A lone arginine stands out in the site we are looking at, a positive charge on a surface rich in aspartates and glutamates. It belongs to our target, an Actinomycetes protein containing an Activator of Hsp90 ATPase homologue 1/2-like C-terminal domain.

Here is the target sequence, which may be one domain of that protein: MSGSLSALGTASRTARTARLDRVLPATPDEVWRAWTEPDRLPHWFGPVLKGIPGPGVEYVLEGRGEHGDTIVCRVLAWEPSTRLRVTWRYTGETESELRLDLSPTEDGGTRLLLEHVGFGPEADPVDYAAGWHMYTDNLEAHLAGTPGVADSDARWMELMPVYAAASAD

And here is our starting design, a 78-residue minibinder: MSKKKKKKKKKKKDLKLFFAFLDEYVDFLKNSDRQLAKVREEDPGDDEKLDVLRRKFATKDRLYQAYLIKLARKIRRQ

Every structure and every effect on binding comes from computation, with no experiment behind it. The binder meets the target with two helices. Each step makes one swap in the baseline, our best design so far, so the swapped residue is always the binder's.

## Step 1: Lys70Arg

We begin on the second helix, where Lys70 only grazes target Asp151 and Ala154. With arginine, the design is predicted to bind far more weakly. No reliable pose emerges, so we cannot say why a swap that preserves charge costs so much.

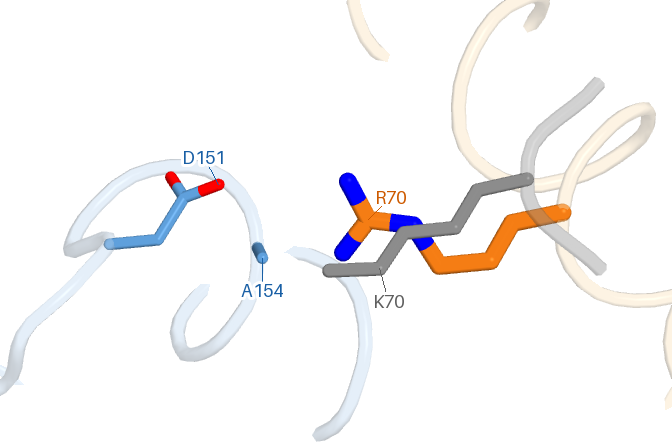
Lys70Arg is shown with the old side chain in gray, the new one in orange, and target Asp151 and Ala154 in blue. Dashes in these pictures mark polar contacts in a single prediction; the text follows the consensus of the predictions, so the two can differ.

## Step 2: Leu63Ile

Leu63, on the same helix, rests against target Asp153 and Met157. Its isomer isoleucine gives much weaker predicted binding. The binder's placement becomes uncertain; perhaps a side chain that branches nearer the backbone fits poorly here.

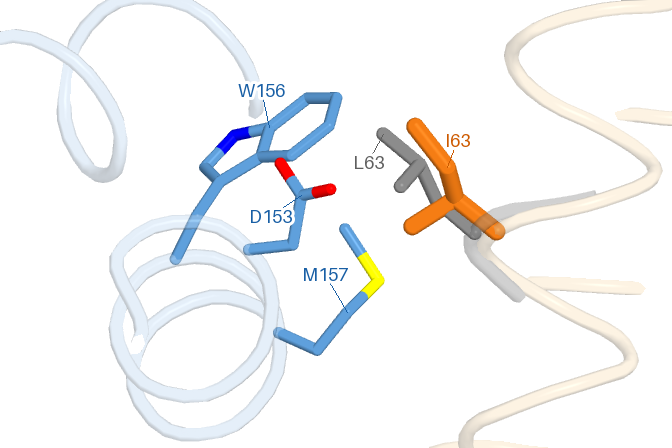
Leu63Ile appears beside target Asp153, Trp156 and Met157.

## Step 3: Glu24Gln

On the first helix, Glu24 forms a salt bridge with target Arg13, touches Ala164 and sits near the like charge of Asp124. Make it a neutral amide, and the design is predicted to bind far more weakly. There is no trustworthy pose from which to read a cause.

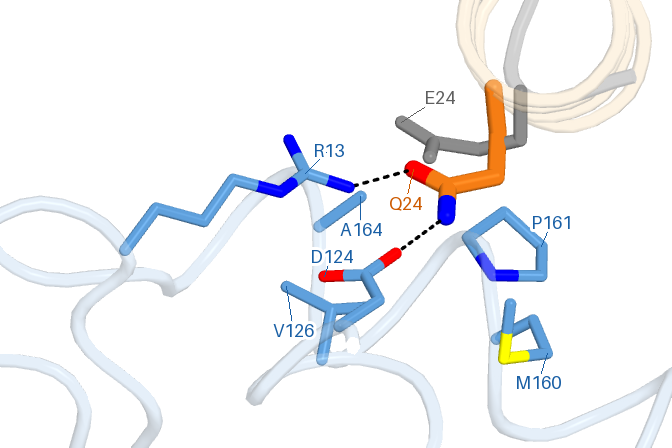
Glu24Gln is drawn among target residues including Arg13, Asp124 and Ala164.

## Step 4: Lys56Arg

Lys56, on the second helix, pairs with target Glu93 and hydrogen-bonds to the backbone of Glu122. The arginine version is predicted to bind far more tightly, and it becomes the baseline.

In a shifted pose, Arg56 forms a salt bridge with target Asp69, lies against His67 and Tyr90, and hydrogen-bonds to the backbone of Thr91. Its broad, flat guanidinium group probably engages more partners than lysine's amine can. A few contacts elsewhere go, but binder Phe21 and Glu24 both gain target Met160, and Glu24 also reaches target Val126.

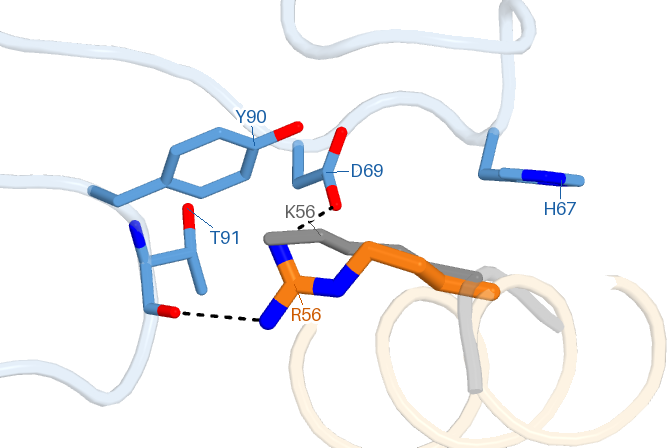
Lys56Arg is seen with target His67, Asp69, Tyr90 and Thr91, the old binder laid onto the new pose.

## Step 5: Asn31Asp

In this baseline, Asn31 on the first helix leans on target Glu122. Aspartate makes predicted binding much weaker. It finds no lasting partner, and the pose moves, taking binder Glu24 off target Val126 and Met160. Repulsion from the acidic loop is a plausible cause.

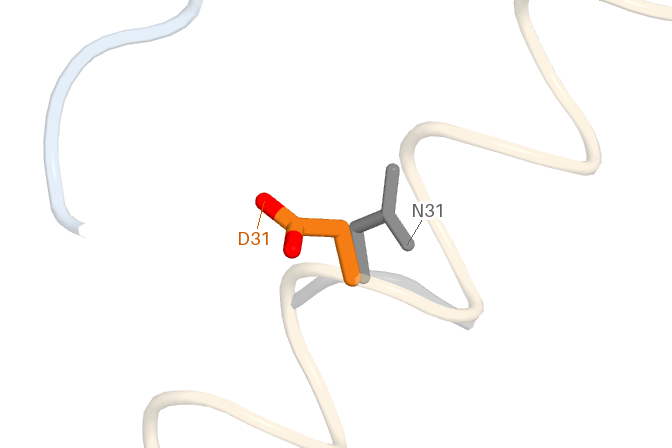
Asn31Asp is shown with the old binder overlaid on the new pose and no target residue close enough to draw.

## Step 6: Asn31Arg

What about a positive charge in place of Asn31, beside target Glu122? This design is predicted to bind more weakly. Arg31 pairs with target Asp124 but also approaches Arg13, and the shifted binder loses contacts along its first helix. Those costs seem to outweigh the new salt bridge.

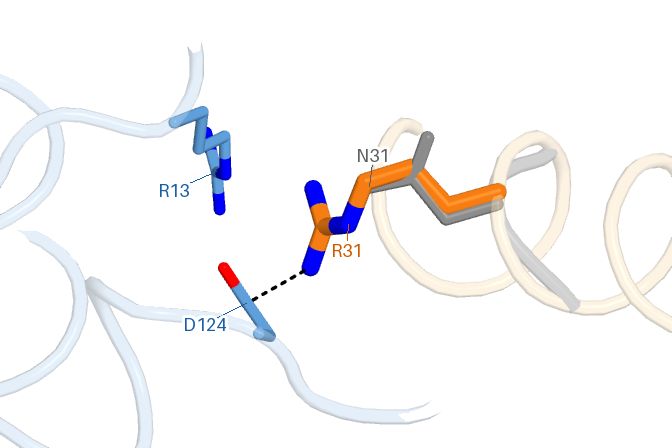
Asn31Arg appears in overlay with target Arg13 and Asp124.

## Step 7: Arg55Tyr

Arg55, on the second helix, lies against target His67 and hydrogen-bonds to its backbone. With tyrosine, the binder is expected to bind far more weakly. The ring still touches His67 and gains a hydrogen bond to target Glu66, but the backbone bond is gone. That bond, or the positive charge near an acidic surface, may be what matters.

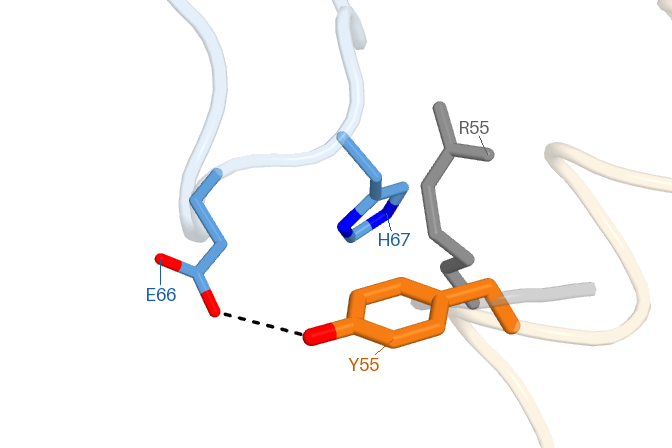
Arg55Tyr is drawn next to target Glu66 and His67.

## Step 8: Val52Ser

One turn away, Val52 nestles against the target loop of His67, Gly68 and Asp69. Serine weakens predicted binding sharply. It merely brushes target Asp69 and Thr91 in an altered pose, suggesting that valine's nonpolar bulk helps seat the helix.

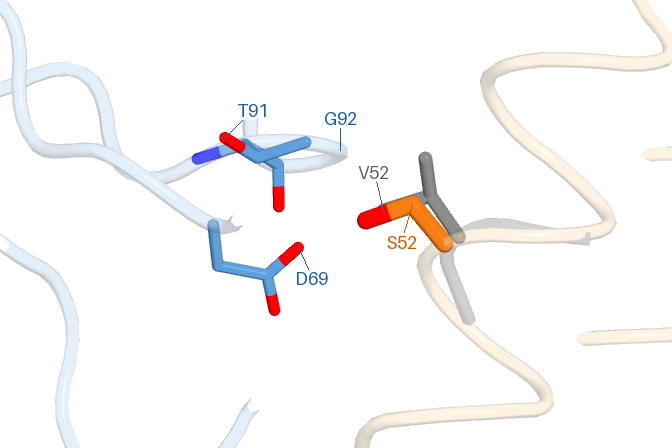
Val52Ser is overlaid near target Asp69, Thr91 and Gly92.

## Step 9: Leu17Ile

Back on the first helix, Leu17 contacts target Pro161. The isoleucine variant is predicted to bind more weakly. Ile17 hardly reaches the proline, and with other contacts unchanged, that looser fit is the likely reason.

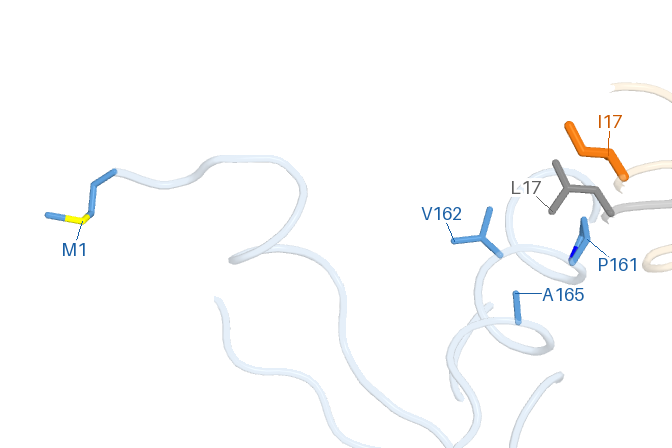
Leu17Ile is shown with target Met1, Pro161, Val162 and Ala165.

## Step 10: Asp33Ala

Asp33, also on the first helix, has no stable contact with the target. Trim it to alanine, and the design is predicted to bind much more weakly. Ala33 has no partner either, yet the pose changes and first-helix contacts with target Val126, Met160 and Pro161 are lost. The effect looks indirect, and local contacts do not explain it.

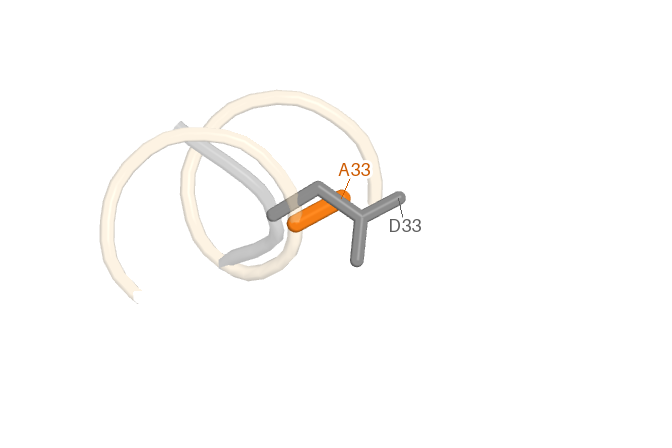
Asp33Ala appears in overlay, with no target residue near enough to show.

## Step 11: Tyr67Phe

The binder's Tyr67, on the second helix, lies across target Met157 and Glu158. Removing its hydroxyl leaves a design predicted to bind more weakly. Phenylalanine keeps both neighbours, but binder Tyr64 loses target Met160 and binder Glu24 loses target Val126. The hydroxyl may subtly influence how the helices sit.

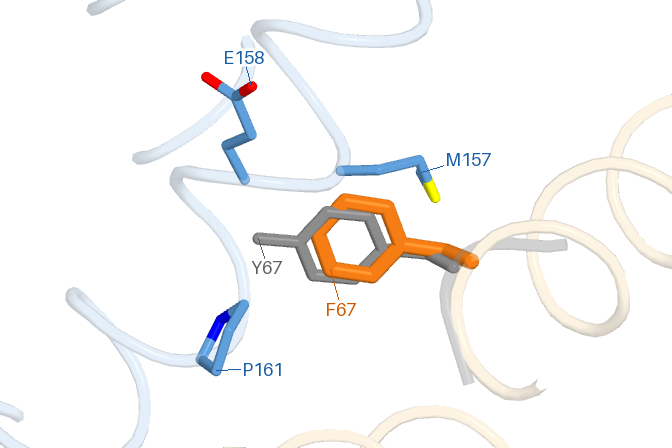
Tyr67Phe is seen against target Met157, Glu158 and Pro161.

## Step 12: Leu17Ala

We return to Leu17, which touches target Pro161, and shorten it to alanine. Predicted binding is weaker. Ala17 has no steady hold on the target, and as the pose moves, binder Phe21 leaves target Met160. A methyl group is probably too short to reach the proline.

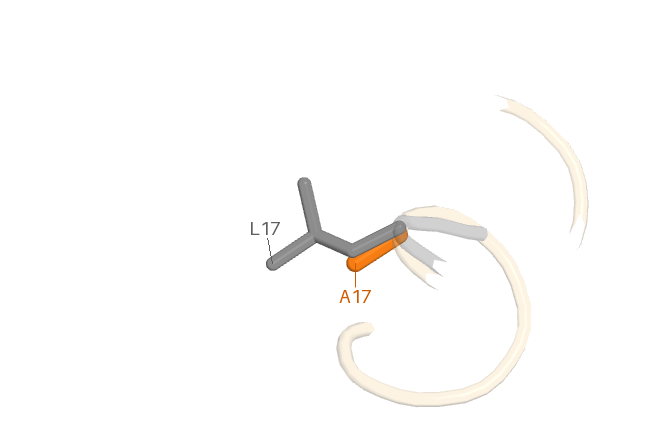
Leu17Ala is overlaid with no target residue in drawing range.

## Step 13: Asn31Phe

Now Asn31, the neighbour of target Glu122, becomes aromatic. The result is predicted to bind far more weakly. Phe31 only skims target Pro121, Glu122 and Ala123, and the displaced binder gives up some first-helix packing. A large nonpolar ring seems ill suited to this charged loop.

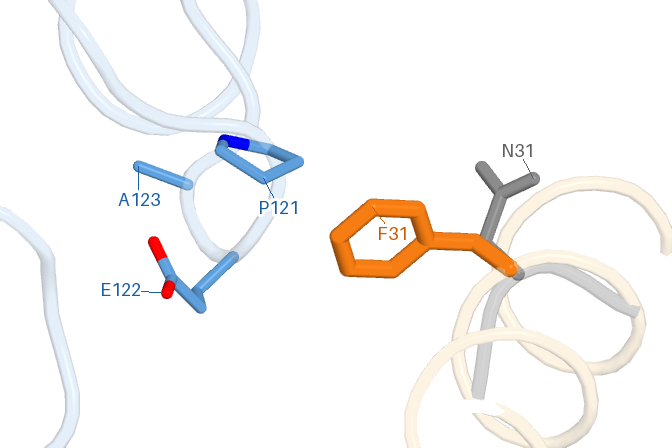
Asn31Phe appears in overlay beside target Pro121, Glu122 and Ala123.

## Step 14: Arg34Phe

Arg34, a turn along the first helix, touches target Pro121 and Glu122 and hydrogen-bonds to the proline's backbone. Phenylalanine brings a large drop in predicted binding. The pose shifts and the ring finds no lasting contact, presumably because it offers neither a hydrogen-bond donor nor a positive charge.

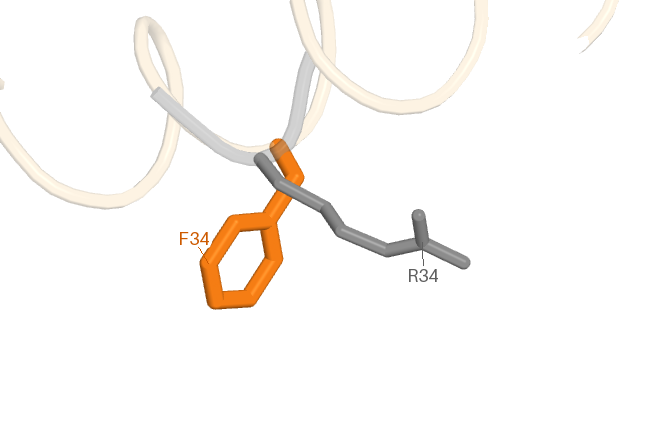
Arg34Phe is shown in overlay, without any target residue close enough to include.

## Step 15: Arg56His

Arg56 ties the second helix to target His67, Asp69, Tyr90 and Thr91. With histidine there, the design is predicted to bind far more weakly. In a changed pose, His56 keeps target Tyr90 and hydrogen-bonds to Glu93, but loses the salt bridge and backbone bond. Shorter and mostly neutral, it probably cannot span the same partners.

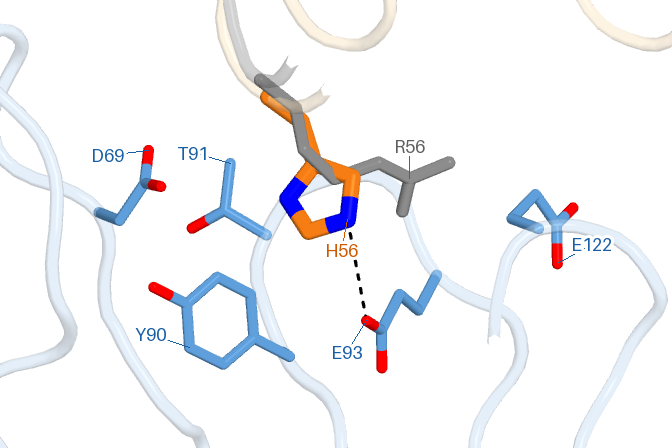
Arg56His is overlaid among target Asp69, Tyr90, Thr91, Glu93 and Glu122.

## Step 16: Leu17Thr

Next, Leu17 on the first helix, resting on target Pro161, becomes threonine. This design is predicted to bind more tightly, and we carry it forward as the baseline. Thr17 holds the proline contact that isoleucine loosens and alanine loses. Contacts alone do not explain its edge over leucine, though a smaller, partly polar side chain may suit the spot.

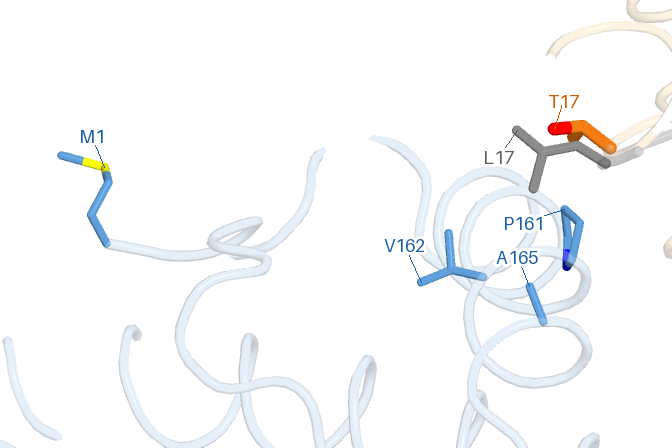
Leu17Thr is drawn with target Met1, Pro161, Val162 and Ala165.

## Step 17: Gln35Arg

Gln35, on the first helix, touches target Gly92 and Glu122 and hydrogen-bonds to the latter's backbone. Swapping in arginine gives weaker predicted binding. The backbone bond survives, but the side chain now lies on target Ala123 and Asp124. The accompanying shift may be the cost: binder Thr17 leaves target Pro161, and binder Asp43 nears the like charge of target Glu122.

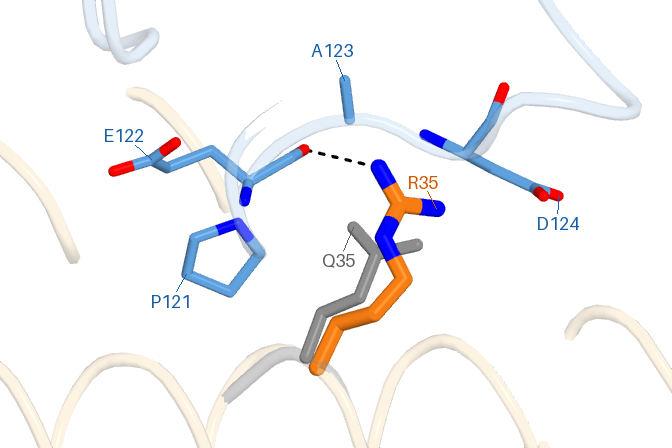
Gln35Arg appears in overlay along target Pro121, Glu122, Ala123 and Asp124.

## Step 18: Glu24Leu

Glu24, on the first helix, now touches target Val126, Met160 and Ala164, while still pairing with Arg13 and sitting near Asp124. With leucine, the design is predicted to bind more tightly and becomes the baseline.

Leu24 gives up the salt bridge, keeps the nonpolar neighbours, adds target Pro161 and removes the repulsion from Asp124. Glutamine also removes the charge, yet fares badly in the starting design. So the gain probably comes from hydrophobic packing, although the two swaps are made on different baselines.

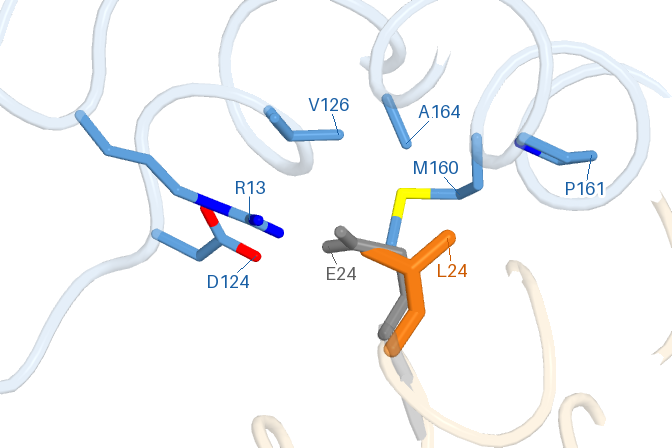
Glu24Leu is shown amid target Arg13, Asp124, Val126, Met160, Pro161 and Ala164.

## What this target wants

The best design overall carries Leu17Thr/Glu24Leu/Lys56Arg. Its interface is modelled with confidence, and it is predicted to bind far more tightly than the start.

Here is its sequence: MSKKKKKKKKKKKDLKTFFAFLDLYVDFLKNSDRQLAKVREEDPGDDEKLDVLRRRFATKDRLYQAYLIKLARKIRRQ

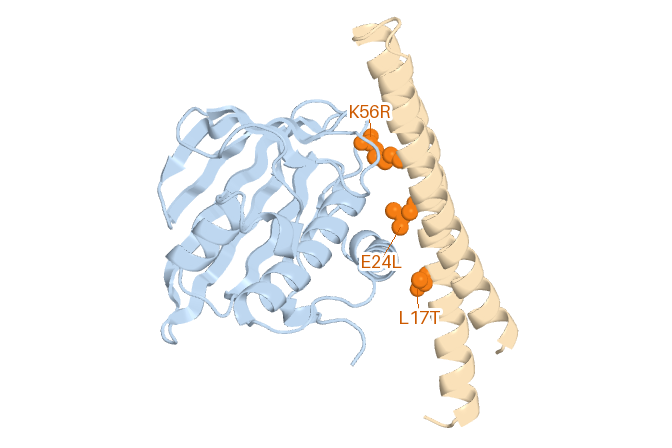
The whole final complex shows the target in pale blue, the binder in pale orange, and side chains that differ from the start as orange spheres.

Over the target's nonpolar patch of Val126, Met157, Met160, Pro161 and Ala164, the predictions favor hydrophobic cover. That means leucine at binder positions 24 and 63 and tyrosine at 67, alongside the untested Phe21 and Tyr64. At position 17, they favor threonine, which is small but still reaches target Pro161.

Against the target's acidic loops, they favor well-placed hydrogen-bond donors, above all arginine at binder position 56, reaching target Asp69 and the backbone of Thr91. Binder Arg34, Gln35 and Arg55 are worth keeping, as are the compact, neutral Asn31, the nonpolar Val52 and even Asp33, which has no steady contact.

The predictions argue against aromatic rings in place of those loop-facing polar residues, and against assuming that a conservative swap is safe. Nor do they reward positive charge just anywhere: arginine at binder position 31, 35 or 70 weakens predicted binding. What they favor is a side chain that engages the loops while leaving the first helix seated on the nonpolar patch.